An arginine sits in a loop of the large ribosomal subunit protein eL15 from Tetrahymena thermophila, offering a positive charge at the end of a long, flexible side chain. Nearby lies a helix bearing aromatic, aliphatic and charged residues. This protein is our target, and the binder is a nanobody of 116 residues.

The target sequence is: MGAYKYLEELWRKKQSDLMSFILRLRTWEYRQLPVIHKASRSSRPDKARKLGYKNKDGYAIWRVRVRRGGRKRPVSKGIVYGKPSSVGINQLKFARNLRSCAEERVGKRVPELRVLNSYWVGQDGTYKFYEVILADPSHNAIRNDPRINWICESAHKHRELRGLTSAGRKGRGLRVKGHRAKSLRTSRKGNWRARQMLKLRRYR

The starting nanobody is: QLQLVESGGGLVQAGGSMRLSCAASGTSRIILMGWHRQAPGKQRELVAKIIAEFTFYDDSVKGRFTISRDNTKNTVYLQMNSLKVEDTAVYYCAASSDVDLEFDYWGQGTQVTVSS

Predicted structure:
């Protein structure tokens, strides 16, 4: 039995006291490290493997913390006029999810590598911590591996900046279907075509 | 930067008991400790591990072996009861100083032989 099955069962069975201890220990340790740093290995190897990571040359794991909370309205020093309810300084939200932000920051820090995917590893009240999986497009182990060599193509440069990673697709709403995807159908022709589908009414 | 020294191995009759000890010394913080074993011609396998008060055992030894740790001495113990001939192996102490919980440090190993 491999170590990955054990880790999956630990996360699934919710041995909450143990998981709480591990996460508290991890967040304390990671908070002491630089904001963006290279990890020697994945802190969640089962999750990393599911996302395409292999423990071989050419893959890298980078850990990053991202400050939690919404966007603060950029206001000047002094008085902000108007009713308090319309000021809205702390009520705003950033357009992208934090995981996508984490991927972008790591990609800027390590521009020679390609961002593959990312996953959550912990949080406290101030920060969320992510690990980002990267692959070296110039490394022979990556270029010769049919499971990952697609990332070496020029079409896959800067996937994290174009919203093409899993985090980016989630933030763009590309994972939802049905009525919640109305805002994604941006063309009048696309909307008309979708309305031309026959629907079987449940009543009558 | 972390050194592990096992003791307590030897020859024991089937059905008997034995206690292994592993003392850790060095400058590294110790987060996880555990025991692995390698029988002749087989791959090294996890026997038990301990982090804080939480313990984990391989199914083949559950109920017979008990892992414990003395944090003041940085020593981990493996109490092995109801020993079987199949438990014959070299037992290795292992430790992790990293919150990733991978074993980075290994001892030299101690032979445990269970005779019938």
């Amino acid at each position: 039995m491999g170590a990955y099955k054990y880790l999956e069962e630990l996360w699934r069975k919710k041995q909450s006291d143990l998981m709480s201890f591990i996460l508290r220990l991890r967040t304390w340790e990671y908070r002491q490290l630089p904001v963006i740093h290279k990890a020697s290995r994945s802190s969640r190897p089962d999750k990393a493997r599911k996302l395409g990571y292999k423990n071989k040359d050419g893959y890298a794991i980078w850990r990053v913390r991202v400050r939690r909370g919404g966007r603060k309205r950029p206001v000047s020093k002094g008085i902000v006029y108007g009713k308090p309810s319309s000021v809205g300084i702390n009520q705003l939200k950033f357009a992208r999810n934090l995981r996508s932000c984490a991927e972008e920051r790591v990609g800027k820090r390590v521009p020679e590598l390609r961002v593959l995917n990312s996953y959550w590893v912990g949080q406290d009240g101030t920060y969320k911590f992510y690990e980002v999986i990267l692959a070296d497009p110039s490394h022979n182990a990556i270029r010769n591996d049919p499971r990952i060599n697609w990332i070496c193509e020029s079409a896959h440069k800067h996937r994290e900046l174009r919203g093409l990673t899993s985090a980016g697709r989630k933030g763009r709403g590309l994972r939802v279907k049905g009525h919640r995807a109305k805002s994604l159908r941006t063309s009048r022709k696309g909307n008309w075509r979708a309305r031309q589908m026959l629907k079987l009414r449940r009543y009558r | 930067q972390l050194q592990l020294v096992e003791s307590g191995g030897g020859l024991v009759q089937a059905g008997g008991s034995m206690r292994l000890s592993c003392a850790a010394s060095g400058t590294s913080r110790i987060i996880l400790m555990g025991w692995h074993r390698q029988a002749p011609g087989k791959q090294r396998e996890l026997v038990a591990k301990i982090i804080a008060e939480f313990t984990f055992y391989d199914d083949s030894v559950k109920g017979r072996f008990t892992i414990s740790r003395d944090n003041t001495k940085n020593t981990v113990y493996l109490q092995m009861n109801s020993l079987k001939v199949e438990d014959t192996a070299v037992y290795y102490c292992a430790a992790s100083s990293d919150v990733d919980l991978e074993f980075d440090y290994w001892g030299q190993g101690t032979q445990v032989t269970v005779s019938s």

Residues are numbered sequentially along each chain, not by an antibody convention. Every structure and effect on binding here is a computed and presumably reasonable guess, not a measurement.

The first step makes two swaps, F56W in CDR2 and S96D in CDR3. The starting design has no reliable placement on the target, so neither old residue has contacts to describe. According to the structural model, the pair decreases binding. The variant cannot be placed either, which leaves the result unexplained, and the starting design is kept.

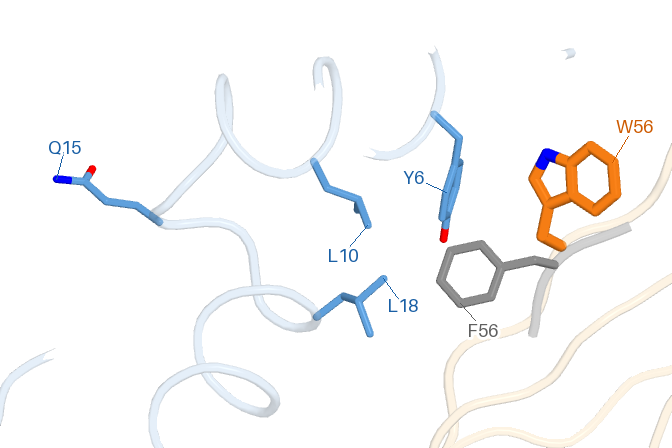
The F56W swap is shown with the old side chain gray, the new one orange, and target residues Tyr6, Leu10, Gln15 and Leu18 blue. Here and below, any dashes link polar atoms that lie close in one sampled model; the text goes by what most predictions agree on, which may be fewer bonds.

The next step makes S96A and E102Y, both in CDR3, again with no established contacts for the old residues. This variant is predicted to bind far more tightly than the start. The nanobody now takes a definite position, with its Tyr102 lying against target Arg41 and hydrogen bonding to the backbone of target Ser42. Ala96 has no lasting contact with the target, so the tyrosine looks the likelier contributor, although the alanine could help shape the loop. Both swaps are carried forward.

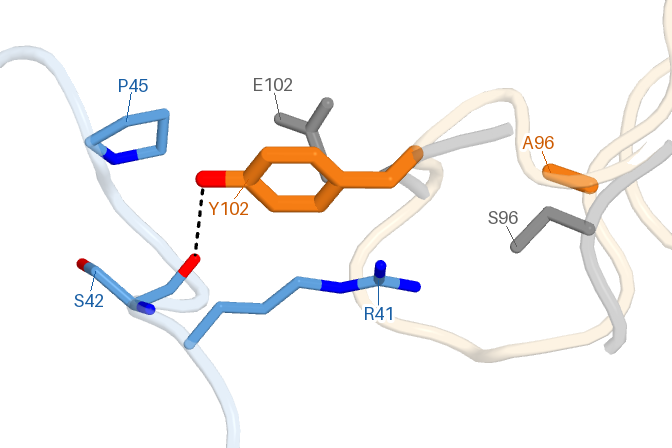
E102Y and S96A are shown with target residues Arg41, Ser42 and Pro45.

Now come I31L in CDR1 and D100E in CDR3. The binder's Ile31 rests on target Leu25, and its Asp100 lies against target Arg41 in a salt bridge. Predicted affinity goes up. Leu31 keeps the old contact, while Glu100 forms a salt bridge with target Arg63, hydrogen bonds to target Tyr30, touches target Ser43 and makes a backbone hydrogen bond to target Arg26. Binder Asp98 now pairs with Arg41 and escapes the like charge of target Glu29, though binder Phe56 leaves target Leu10. Glutamate's extra methylene plausibly allows this better arrangement of charges, but the swaps are not tested apart. Both are kept.

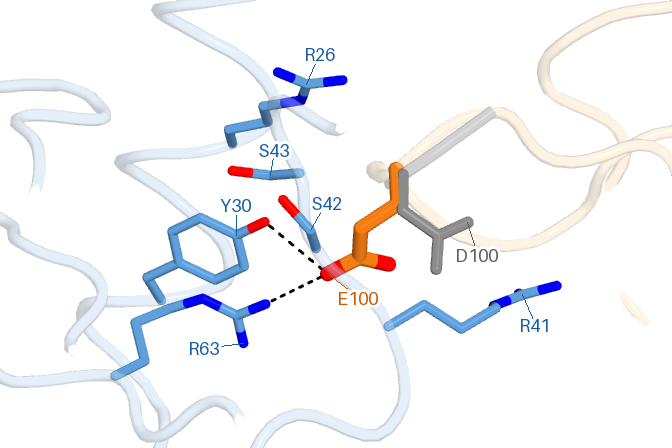
D100E is shown with target residues Arg26, Tyr30, Arg41, Ser42, Ser43 and Arg63.

The following step makes V99E and L101F in CDR3. Val99 nestles among Leu25, Arg26, Glu29 and Tyr30 of the target helix, with a backbone hydrogen bond to Arg26, and Leu101 touches target Ile22. In the model, these swaps greatly decrease binding, and the nanobody loses its defined position. A carboxylate probably fares badly in a partly nonpolar niche beside Glu29, and the larger ring at 101 may also crowd the helix. Neither is retained.

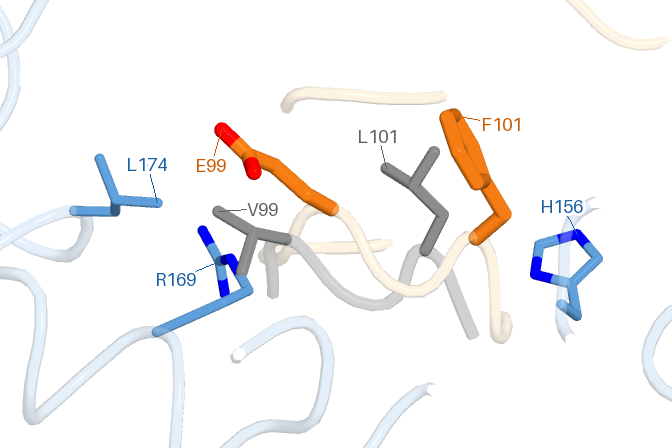
V99E and L101F are shown with the old binder laid onto the new pose, near target His156, Arg169 and Leu174.

Next, A52F in CDR2 is paired with E100Y. Ala52 touches target Phe21, and Glu100 engages target Arg26, Tyr30, Ser43 and Arg63. The variant is expected to bind far less tightly than the best design so far, and no dependable complex emerges. Tyrosine cannot replace the salt bridge, and phenylalanine may not fit where a methyl group sat. Either could account for the loss, and both are dropped.

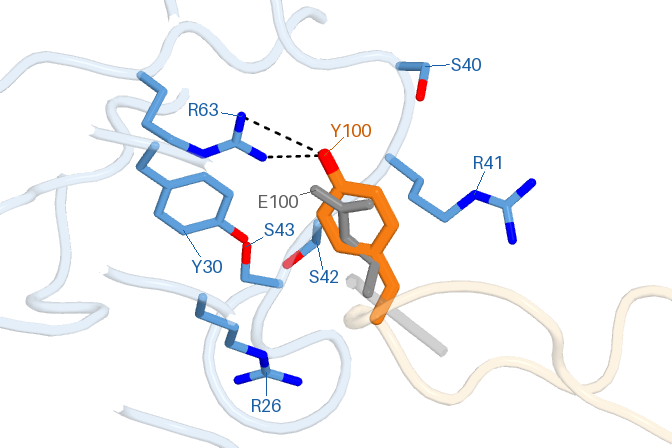
E100Y is shown with target residues including Arg26, Tyr30, Arg41, Ser43 and Arg63.

Another step combines K49L in CDR2 with Y102D. Lys49 leans on target Tyr6, while Tyr102 contacts target Arg41 and Ser42. Predicted affinity goes down. Leu49 still meets Tyr6, and Asp102 touches target Met1 and forms a salt bridge with Arg41, but the hydrogen bond to Ser42 is gone. Elsewhere, binder Leu46 and Tyr57 reach Tyr6 and binder Phe56 regains target Leu10, while binder Leu31 parts from target Leu25. The added contacts apparently do not repay those lost, and the swaps are set aside.

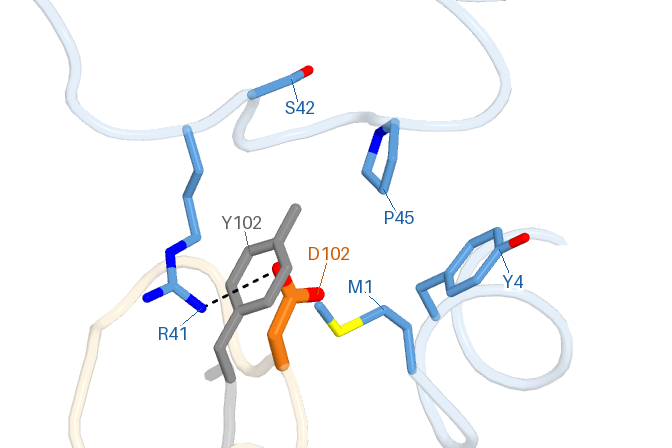
Y102D is shown with target residues Met1, Tyr4, Arg41, Ser42 and Pro45.

The single swap V99T alters the valine that sits among target Leu25, Arg26, Glu29 and Tyr30. According to the structural model, it sharply decreases binding, leaving no trustworthy placement. Threonine has nearly the shape of valine, with a hydroxyl in place of one methyl group. The likely lesson is that this niche penalizes a polar group that must shed water without finding a good partner. Val99 stays.

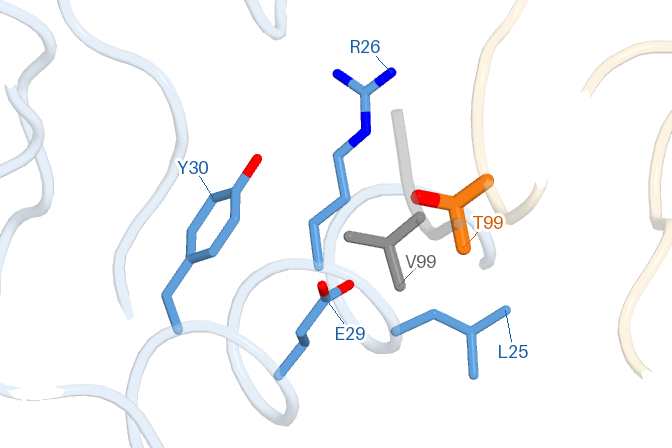
V99T is shown with target residues Leu25, Arg26, Glu29 and Tyr30.

In CDR2, F54R replaces a ring that lies across target Asp17, Leu18 and Phe21. The variant is predicted to bind far less tightly than the best design so far, and its position on the target becomes uncertain. Arginine could in principle pair with Asp17, but it is probably a poor substitute for a nonpolar face against Leu18 and Phe21. The swap is discarded.

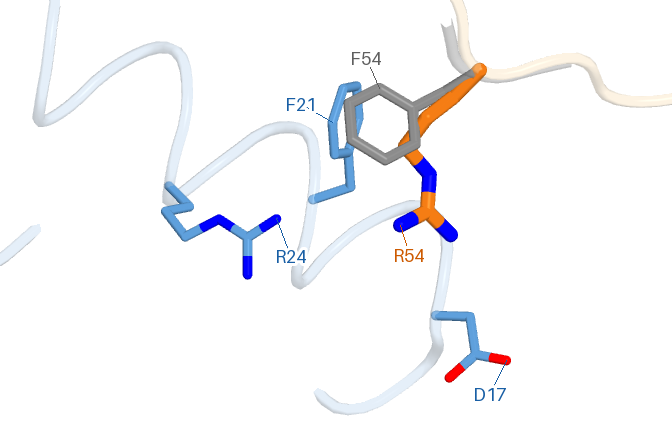
F54R is shown with the old binder laid onto the new pose, near target Asp17, Phe21 and Arg24.

At the same position, F54I puts an aliphatic side chain where the ring meets target Asp17, Leu18 and Phe21. Predicted affinity falls steeply. Ile54 touches the same residues, but the wider interface shifts: binder Val99 loses target Leu25, and binder Glu100 approaches the like charge of target Glu131. New contacts from binder Phe56 to target Leu10 and binder Tyr102 to target Pro45 do not appear to compensate. Hydrophobicity alone thus seems insufficient, and the breadth of the ring probably matters. Phe54 remains.

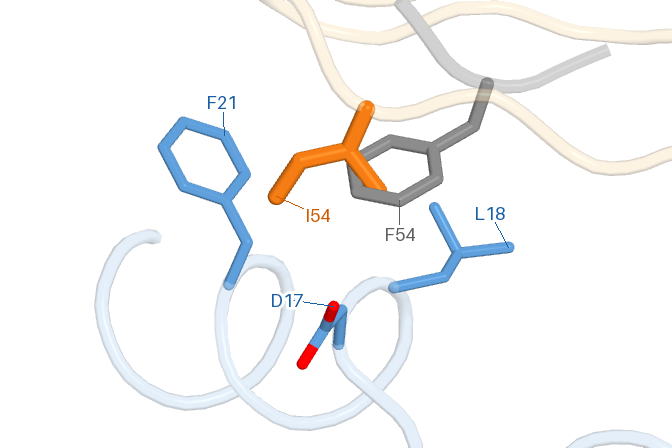
F54I is shown with target residues Asp17, Leu18 and Phe21.

The next step makes I51L and F56S in CDR2, where Ile51 touches target Phe21 and Phe56 touches target Tyr6. In the model, the pair leaves binding essentially unaffected. Leu51 reaches target Ile22 as well as Phe21, whereas Ser56 only grazes Tyr6. A small gain may cancel a small loss, or neither change may matter much. The best design so far stands.

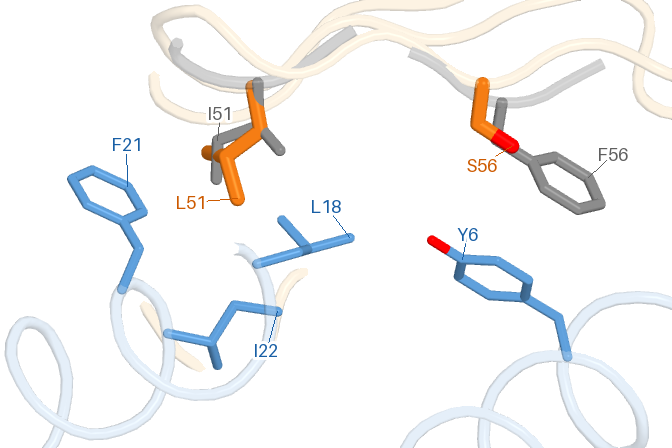
I51L and F56S are shown with target residues Tyr6, Leu18, Phe21 and Ile22.

F56W now returns, together with E100D. Phe56 rests on target Tyr6, and Glu100 reaches target Arg26, Tyr30, Ser43 and Arg63. This variant is computed to bind less tightly than the best design so far. Trp56 lies against target Glu9 and hydrogen bonds to it, binder Leu32 and Leu46 meet Tyr6, and binder Asp58 pairs with target Lys5. Asp100 keeps the backbone bond to Arg26 but turns back to target Arg41, which loses its salt bridge with binder Asp98. The shorter acid seems unable to reach Tyr30 and Arg63, although the tryptophan may share the blame. Neither swap is kept.

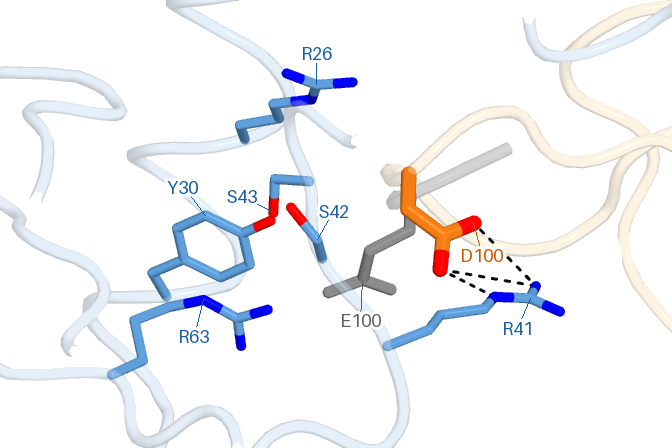
E100D is shown with target residues Arg26, Tyr30, Arg41, Ser42, Ser43 and Arg63.

F56I changes only the ring that rests on target Tyr6. Predicted affinity goes up slightly. Ile56 preserves that contact and adds target Leu18, suggesting that a branched aliphatic side chain fits between the two a little better than a flat ring. The same chemical exchange is costly at binder position 54, so its value depends on the surroundings. F56I is carried forward.

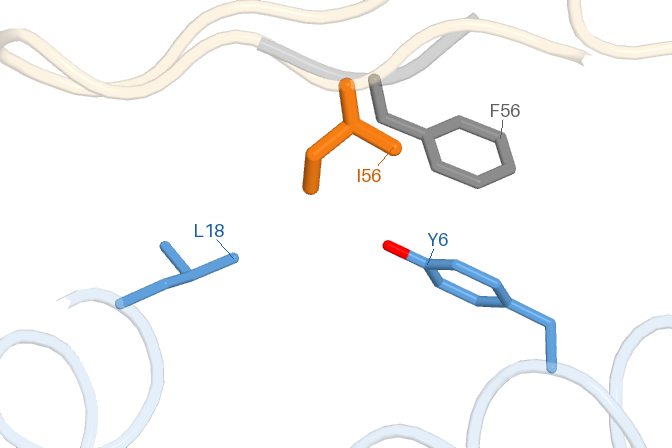
F56I is shown with target residues Tyr6 and Leu18.

R29N in CDR1 is then combined with V99I. The binder's Arg29 forms a salt bridge with the target's Glu29, and Val99 occupies its niche on the target helix. According to the structural model, the swaps greatly decrease binding. Asn29 finds no consistent partner, Ile99 keeps the contacts valine made, and binder Glu100 comes near target Glu131. The missing salt bridge is a plausible cause, but the extra carbon at 99 could also nudge CDR3 toward that repulsion. Both swaps are dropped.

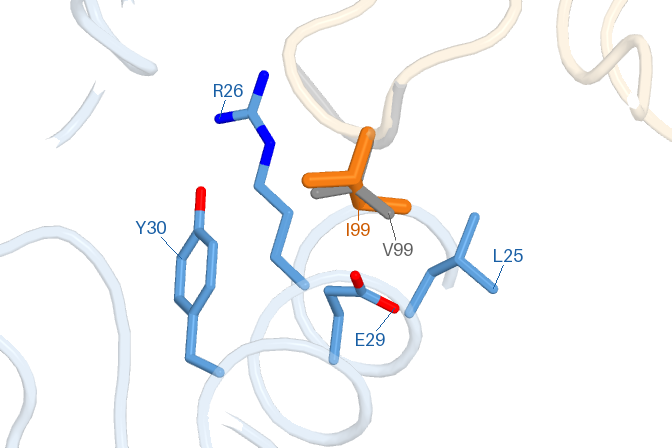
V99I is shown with target residues Leu25, Arg26, Glu29 and Tyr30.

R29N is tried again, this time with F54G. Arg29 pairs with target Glu29, and Phe54 covers target Asp17, Leu18 and Phe21. The variant is expected to bind far less tightly than the best design so far, and it cannot be placed with confidence. Glycine removes the ring and may loosen CDR2, which fits the other results at 54, though the loss of Arg29 may contribute too. The design is left unchanged.

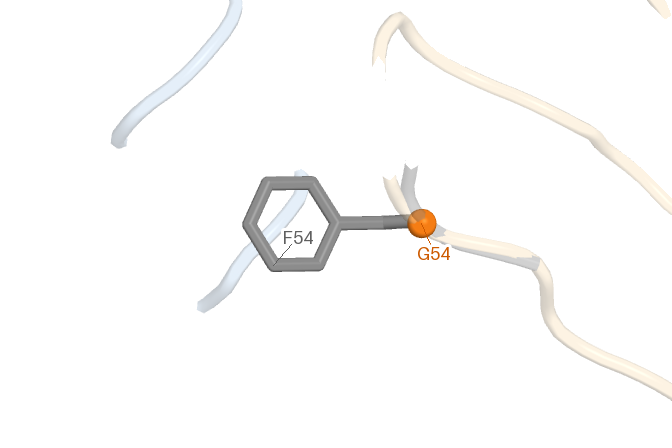
F54G is shown with the old binder laid onto the new pose and no target residue close enough to draw.

A further step makes E100M and Y102R. Glu100 engages target Arg26, Tyr30, Ser43 and Arg63, while Tyr102 holds target Arg41 and Ser42. Predicted affinity drops sharply. Both new side chains lie against Arg41, the earlier polar bonds are gone, and Arg102 brings its positive charge close to that of Arg41. Removing an acid while adding a base probably suits this arginine-rich patch poorly. Neither swap is adopted.

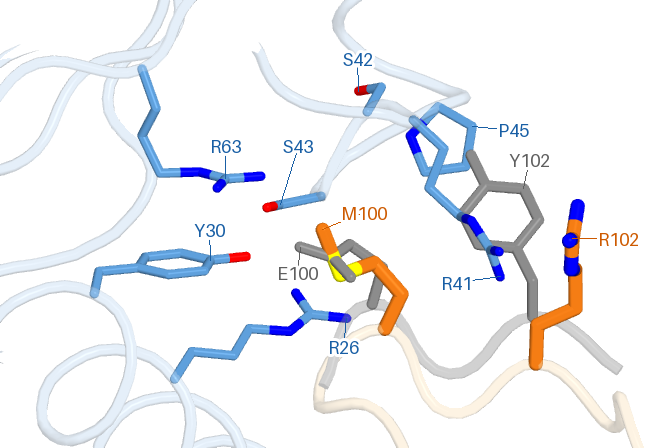
E100M and Y102R are shown with target residues including Arg26, Tyr30, Arg41, Ser42 and Arg63.

The next step pairs E100H with D104W, both in CDR3. The binder's Glu100 contacts target Arg26, Tyr30 and Ser43 and forms a salt bridge with target Arg63, while its Asp104 forms another with target Arg41. According to the structural model, the swaps greatly decrease binding, and the nanobody no longer settles into a clear position. Neither histidine nor tryptophan supplies the negative charge that these arginines seem to favor, and the rings may also be hard to accommodate, though the share of each swap is unknown. Both are set aside.

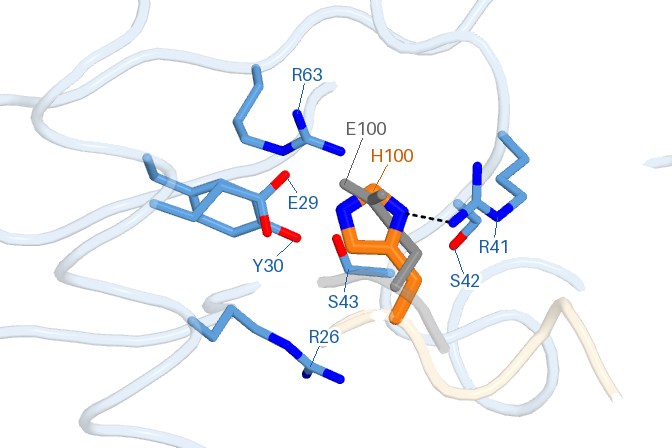
E100H is shown with target residues including Arg26, Tyr30, Arg41, Ser43 and Arg63.

The best design overall carries I31L, F56I, S96A, D100E and E102Y. It has a confidently modelled interface and is predicted to bind far better than the start.

Its sequence is: QLQLVESGGGLVQAGGSMRLSCAASGTSRILLMGWHRQAPGKQRELVAKIIAEFTIYDDSVKGRFTISRDNTKNTVYLQMNSLKVEDTAVYYCAAASDVELYFDYWGQGTQVTVSS

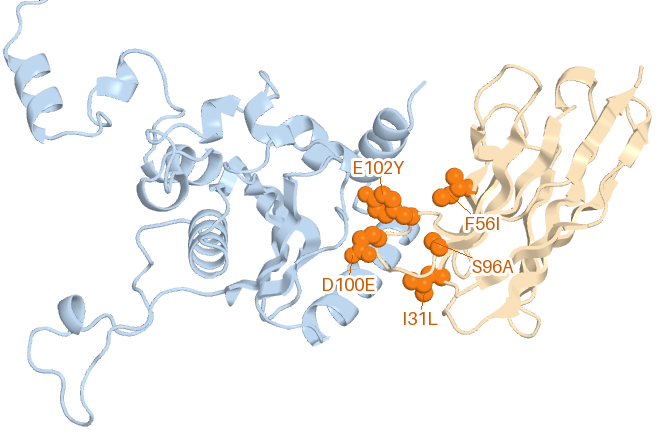
The whole final complex is shown with the target pale blue, the binder pale orange, and side chains that differ from the start as orange spheres.

The predictions favor a binder that covers the target's helical surface with closely fitted nonpolar side chains. The clearest requirements are an aromatic ring at binder position 54, over target Leu18 and Phe21, and a small, nonpolar valine at 99, beside target Leu25 and Tyr30. The binder's Leu31, Ile51, Ala52 and Leu101 extend this surface. Position 56 appears more forgiving, with a slight preference for isoleucine against target Tyr6 and Leu18.

Around the target's arginines, the predictions favor acids of suitable reach. Glutamate at binder position 100 meets target Arg63 and Tyr30, leaving target Arg41 to the binder's Asp98, Asp104 and Tyr102, while binder Arg29 answers target Glu29. The predictions argue against polarity at 99 and against losing the ring at 54. With less certainty, because those swaps come in pairs, they also argue against bulk at 52, tryptophan at 56, shortening or neutralizing Glu100, placing either charge at 102, and giving up Arg29 or Asp104.